Designing an antibody against a mycobacterial membrane protein

A phenylalanine juts from a helix of the target, a putative membrane protein from Mycobacterium, with acidic residues and a short loop nearby. The binder is an antibody Fv, numbered sequentially along each chain. Every structure and binding outcome here comes from computation, with nothing measured.

Target: MRDHFFGRHQARRLSRRFARVGVEIPSGRLREMLVGMPVSDDEMTSVSFALIAIRINHENRVAKVRRLQRRCRQALISVGLASSR

Starting design: VH: EVQLVESGGGLVQPGGSLRLSCAASGYTFSNFIMNWVRQAPGKGLEWVGWIITAVGSTTYAADFKRRFTFSLDTSKSTAYLQMNSLRAEDTAVYYCAKLTISLDRKTFGMDVWGQGTLVTVSS VL: DIQMTQSPSSLSASVGDRVTITCSASQDISKLLNWYQQKPGKAPKVLIYFANRLQSGVPSRFSGSGSGTDFTLTISSLQPEDFATYYCQQLRSLPLTFGQGTKVEIK

Predicted starting complex, target first:
Amino acid sequence: MRDHFFGRHQARRLSRRFARVGVEIPSGRLREMLVGMPVSDDEMTSVSFALIAIRINHENRVAKVRRLQRRCRQALISVGLASSR
Amino acid sequence: EVQLVESGGGLVQPGGSLRLSCAASGYTFSNFIMNWVRQAPGKGLEWVGWIITAVGSTTYAADFKRRFTFSLDTSKSTAYLQMNSLRAEDTAVYYCAKLTISLDRKTFGMDVWGQGTLVTVSS
Amino acid sequence: DIQMTQSPSSLSASVGDRVTITCSASQDISKLLNWYQQKPGKAPKVLIYFANRLQSGVPSRFSGSGSGTDFTLTISSLQPEDFATYYCQQLRSLPLTFGQGTKVEIK
């Protein structure tokens, strides 16, 4: 018996994440892929691009957080609240 | 009907600055990747970078990273390209292009382009 | 960076000719390759996506093939409106890169 409730929530979340990087794949189709239904070349290529764009966005966010952390550390050092390690 | 319209091109001296606009209409602005692509006179296409409109995340090709900045005004469905420290080799037509991948609509890649706006960097 | 090399840089052809343009990637790009047509004074227009799929509204005389590093655009019977410059583009990794272009001119 297939657990369609668990797969449905995951597929909807993934569909929204893909949409945020400009990749539109219906959540019903993503659910089919997640449970192992055959995937076309066009579908696999589209998913591959979506995953690339999501990874790039994540890396950009991490880099931005690291720059902010460096700026905050430098400000705290300048007012004597932290060491320059 | 989806449209992109660039504006803000013109003549500028080396070292100068210029801001280009890309106004989008007929489309939900927050659901694609906006690209900037340029073409020097008689030359090929060159990717400048992109902005992911839903989250504001930017990526630039290495040559532009410190001189060019992308931004958005979502209330106006408009993307901006701020160009600083302009050089003669920046002379080109600048396009904005929407990148969308949709299995339902069979839309893949840079499917909508603006008409382009000319930037001339000359003394 | 992934470099895209097109061949030939230009060609002259007559209406009705079969035209073949090639594009080579410096690294494996799978099928993440598009073909664009650009006419003078106009923005590029997507013809082929994912190496071999025809964009909606593009005439069936256009076709694409290839996967990995070597790709081909074919125009089976050249028409007057097909005289333009053609570009390939990889979407496998950033920066996105285009081939240098192939100009198809009337003989």

At the start, heavy I33, W50, L99 and I101 and light L32 and L91 surround that phenylalanine, target F49. CDR-H3 pairs its backbone with target G22 and E24, and the light chain forms salt bridges with target D41 and D42. Each design is compared with the parent, the best so far.

What happens with heavy L99S and R105I? L99 rests against target F49, and R105 forms a salt bridge with target E24.

Prediction: The design ranks far worse, with no reliable pose. Losing either the nonpolar contact or the charge pair could be responsible.

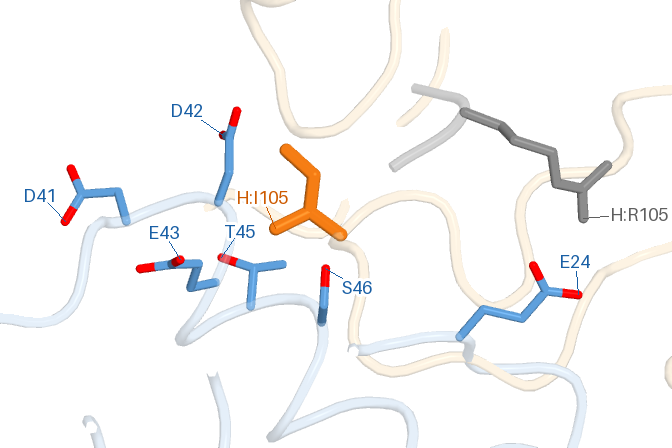
Heavy R105I, overlaid on the parent's pose near target E24, D42 and E43, with the old side chain gray, the new one orange and target residues blue. The close-ups each come from a single predicted structure, whose polar contacts are dashed; the text follows the consensus of the predictions, so the two can differ.

How does heavy T100S fare? T100 only grazes target G22.

Prediction: Computed binding goes down, and the pose is uncertain. So faint a contact explains little, though threonine's branching may help shape CDR-H3.

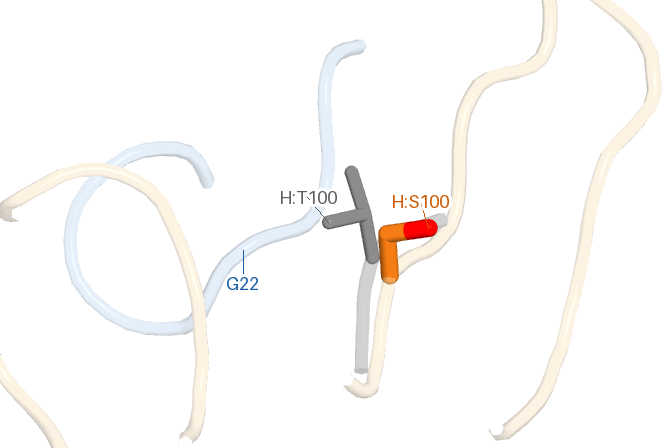
Heavy T100S beside target G22.

What about heavy F32S, in CDR-H1? F32 also just brushes target G22.

Prediction: It is predicted to bind better and becomes the parent. S32 lightly touches target A19, R20 and G22. Heavy N31 now meets target A19, heavy I52 meets target N57, and light K31 pairs with target D42, while heavy L103 leaves target I25. The smaller side chain may let the antibody settle differently.

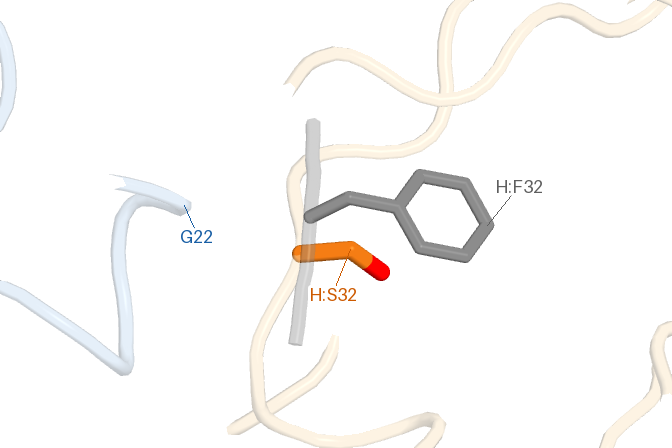
Heavy F32S beside target G22.

What follows from heavy W50V and S102V? W50 lies against target F49, and S102 hydrogen-bonds to target E24.

Prediction: This is expected to be a much weaker binder, with no dependable pose. Valine offers neither tryptophan's broad ring nor serine's hydroxyl, and either loss could matter.

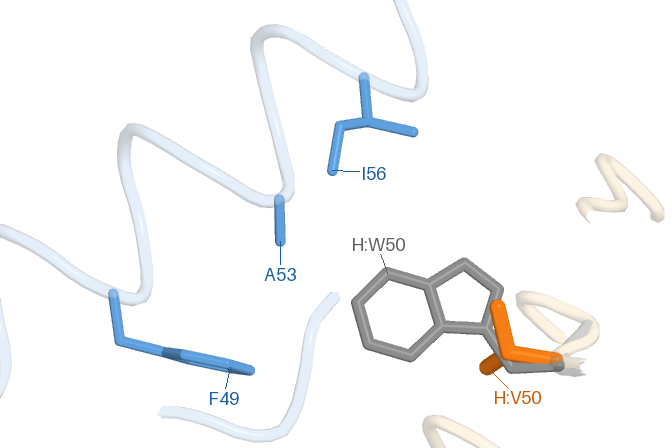
Heavy W50V, overlaid on the parent's pose near target F49, A53 and I56.

How do heavy N31S and S57W fare together? N31 contacts target A19, and S57 hydrogen-bonds to target N57 and N60.

Prediction: The pair ranks far worse and cannot be placed with confidence. Tryptophan may be too bulky to replace serine's hydrogen bonds, though its effect is not isolated.

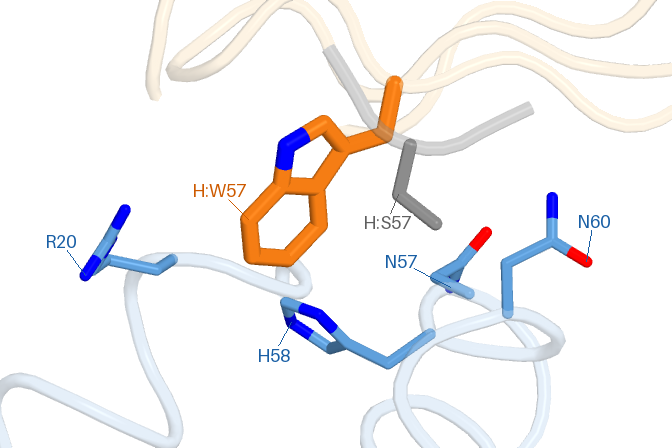
Heavy S57W near target N57 and N60.

What do heavy S32A and L103Y do? S32 skims target A19, R20 and G22, while L103 sits against target D42 and E43.

Prediction: They are expected to hurt, and the pose is unresolved. One removes a hydroxyl and the other adds a ring, so the cause is ambiguous.

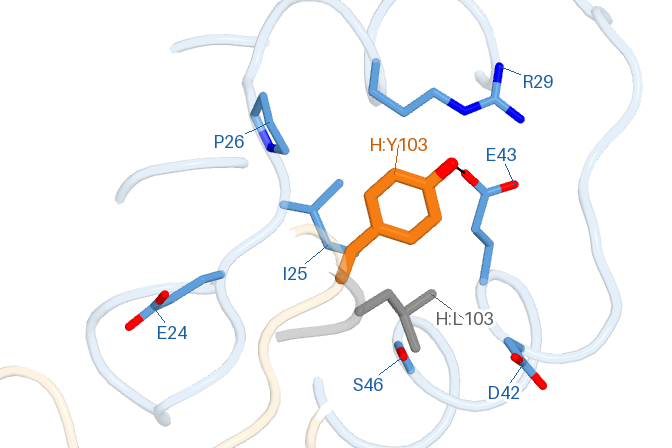
Heavy L103Y near target E24, D42 and E43.

What if heavy L103F alone replaces that leucine beside target D42 and E43?

Prediction: Computed binding falls sharply, leaving no trustworthy pose. A rigid ring may fit this spot less well than leucine.

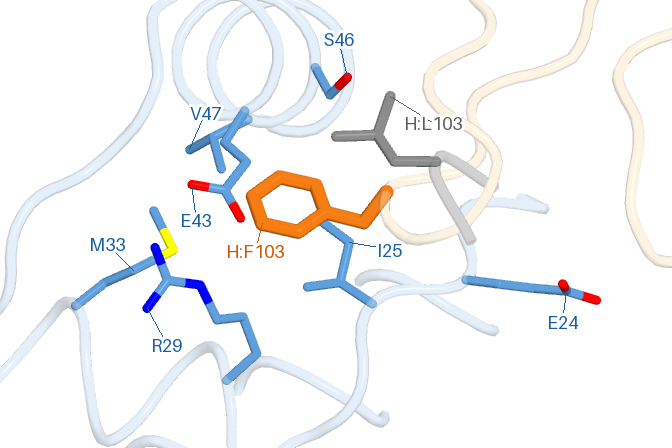
Heavy L103F near target I25, E43 and S46.

What comes of heavy S57N and L103H? S57 bonds to target N57 and N60, and L103 contacts target D42 and E43.

Prediction: The design is predicted to bind far worse, without a settled pose. Asparagine may be too long for serine's bonding geometry, or histidine's ring may fit poorly.

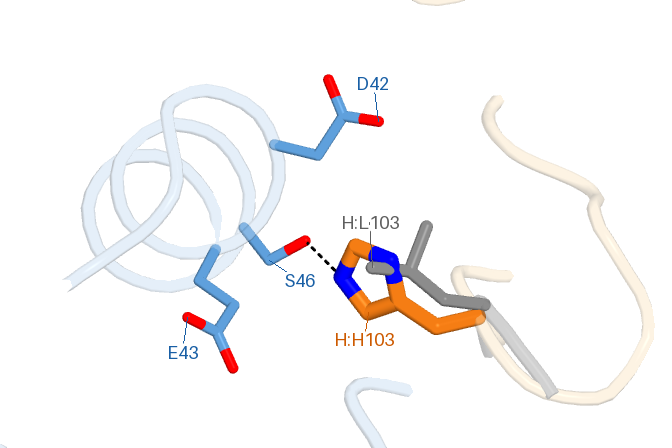
Heavy L103H near target D42, E43 and S46.

How about heavy N31S with T100K? In this parent, N31 rests on target A19 and T100 on target E24.

Prediction: The design ranks better, and both mutations carry forward. S31 grazes target A19 and G22, K100 grazes target G22 and E24, and light K31 loses its bridge to target D42. A positive charge near E24 plausibly helps, but neither mutation can take sole credit.

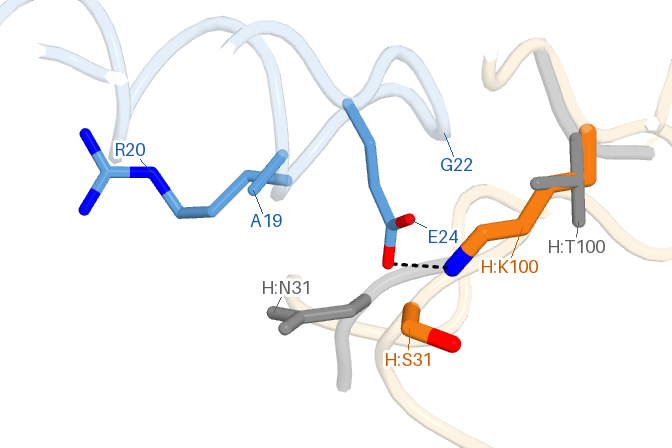
Heavy N31S and T100K near target A19, R20, G22 and E24.

What does heavy S57D do in place of the serine bonded to target N57 and N60?

Prediction: It is expected to hurt. D57 contacts target N57 and R61 but loses the hydrogen bonds. Serine's short hydroxyl, which can both donate and accept, seems better suited to these amides.

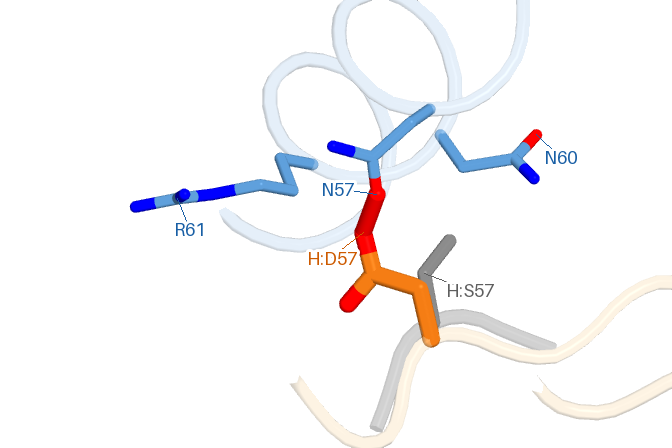
Heavy S57D near target N57, N60 and R61.

How does heavy L103F fare in the current parent, where L103 still lies against target D42 and E43?

Prediction: It ranks worse. F103 keeps those neighbors and adds target S46, so extra contact is not enough. A large nonpolar ring may suit this polar patch poorly.

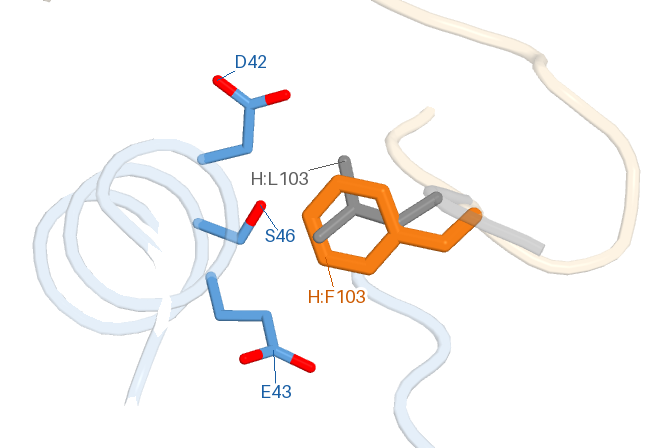
Heavy L103F near target D42, E43 and S46.

What happens when heavy L99Q replaces a leucine touching target F49?

Prediction: Computed binding drops steeply, and no convincing pose emerges. Together with the earlier design containing L99S, this suggests that F49 needs a nonpolar neighbor here.

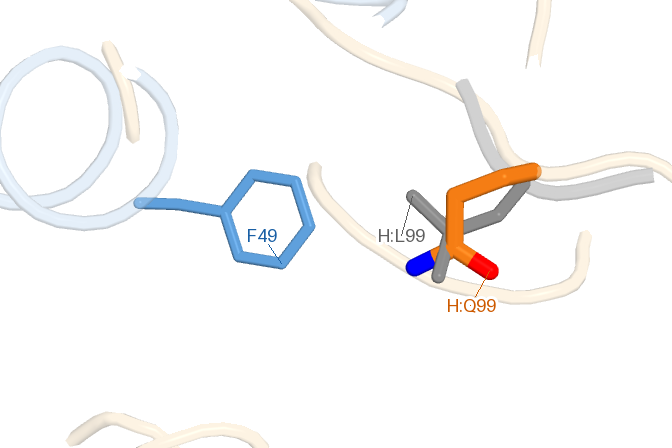
Heavy L99Q, overlaid on the parent's pose beside target F49.

What about heavy S57D with light L96F? S57 hydrogen-bonds to target N57 and N60, while L96 has no steady contact with the target.

Prediction: The pair is predicted to bind far worse. D57 only brushes target N57 and R61, and F96 scarcely reaches target F49. Heavy I33 loses target F49, and heavy I52 loses target V21. Since S57D alone costs less, the added ring may disturb the packing around F49.

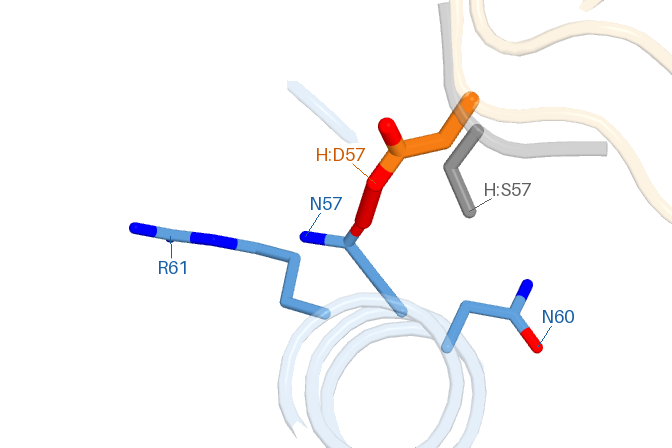
Heavy S57D near target N57, N60 and R61.

What results from heavy S32F and G56R? S32, which returns to the starting residue, grazes target G22, and G56 makes no lasting target contact.

Prediction: This is expected to be a stronger binder and becomes the parent. F32 still only grazes G22, and R56 has no steady partner, so these contacts do not explain the gain. Serine's earlier advantage at heavy 32 may depend on the surrounding sequence.

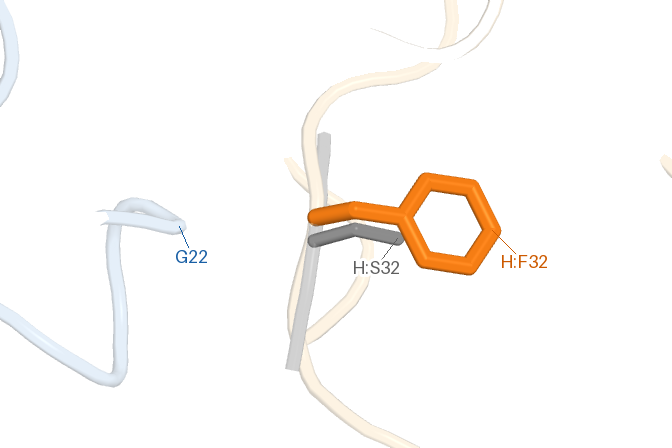
Heavy S32F beside target G22.

How do heavy S102G and light L32M fare? S102 hydrogen-bonds to target E24, and L32 rests on target T45 and F49.

Prediction: The design ranks far worse, with its pose in doubt. Glycine removes the hydroxyl and may loosen CDR-H3, while flexible methionine may fit less snugly against F49.

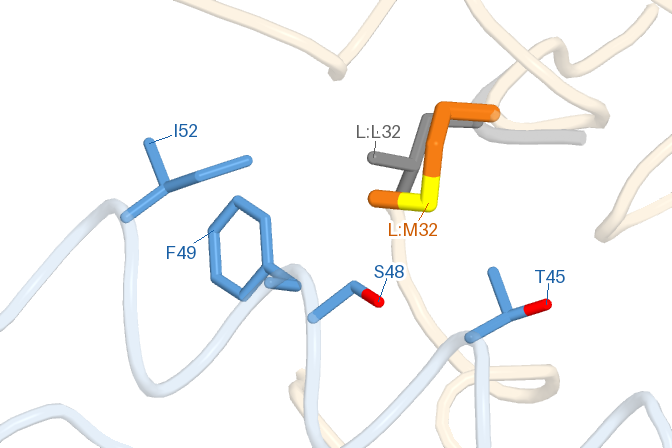
Light L32M, overlaid on the parent's pose near target T45 and F49.

What follows from heavy T59W and L103Y? T59 hydrogen-bonds to target N60, while L103 now contacts target I25 and pairs backbones with target E24.

Prediction: They are expected to hurt badly, and no reliable pose is found. Either large ring could disrupt the local hydrogen bonding.

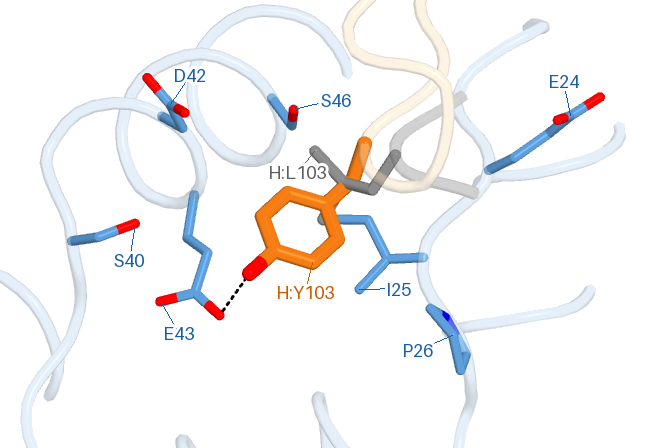
Heavy L103Y near target E24, I25 and P26.

What do heavy D104E and light L94H do? D104 lies against target P26, and L94 against target I56.

Prediction: Computed binding is about the same, and the parent stays. Both new residues keep the old contacts, suggesting some tolerance at these positions.

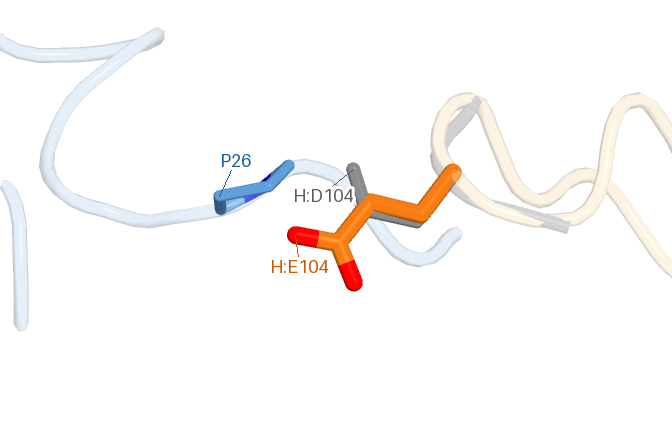
Heavy D104E beside target P26.

The best design overall carries heavy N31S, G56R and T100K, with heavy F32 restored. It ranks far better than the start, and its predicted interface is moderately confident. Heavy S31 now rests on target R20, and heavy K100 forms a salt bridge with target E24.

Final design: VH: EVQLVESGGGLVQPGGSLRLSCAASGYTFSSFIMNWVRQAPGKGLEWVGWIITAVRSTTYAADFKRRFTFSLDTSKSTAYLQMNSLRAEDTAVYYCAKLKISLDRKTFGMDVWGQGTLVTVSS VL: DIQMTQSPSSLSASVGDRVTITCSASQDISKLLNWYQQKPGKAPKVLIYFANRLQSGVPSRFSGSGSGTDFTLTISSLQPEDFATYYCQQLRSLPLTFGQGTKVEIK

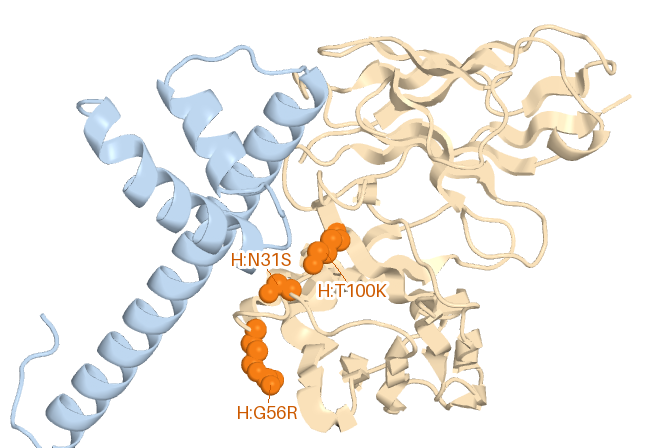
The final complex, with the target pale blue, the binder pale orange and side chains that differ from the start as orange spheres.

The predictions favor a nonpolar cradle for target F49, built from heavy I33, W50, L99 and I101 and light L32 and L91. Along the target's loop, they favor backbone pairing through heavy I101 and L103, with a hydroxyl at heavy 102 and positive charges at heavy 100 and 105 around target E24. Small hydroxyl side chains at heavy 57 and 59 suit target N57 and N60, while basic light K31 and R53 complement target D41 and D42.

The clearest things to avoid are a polar residue at heavy 99, a ring at heavy 103 and aspartate at heavy 57. Most other preferences rest on paired mutations or modelled contacts alone, and are less certain.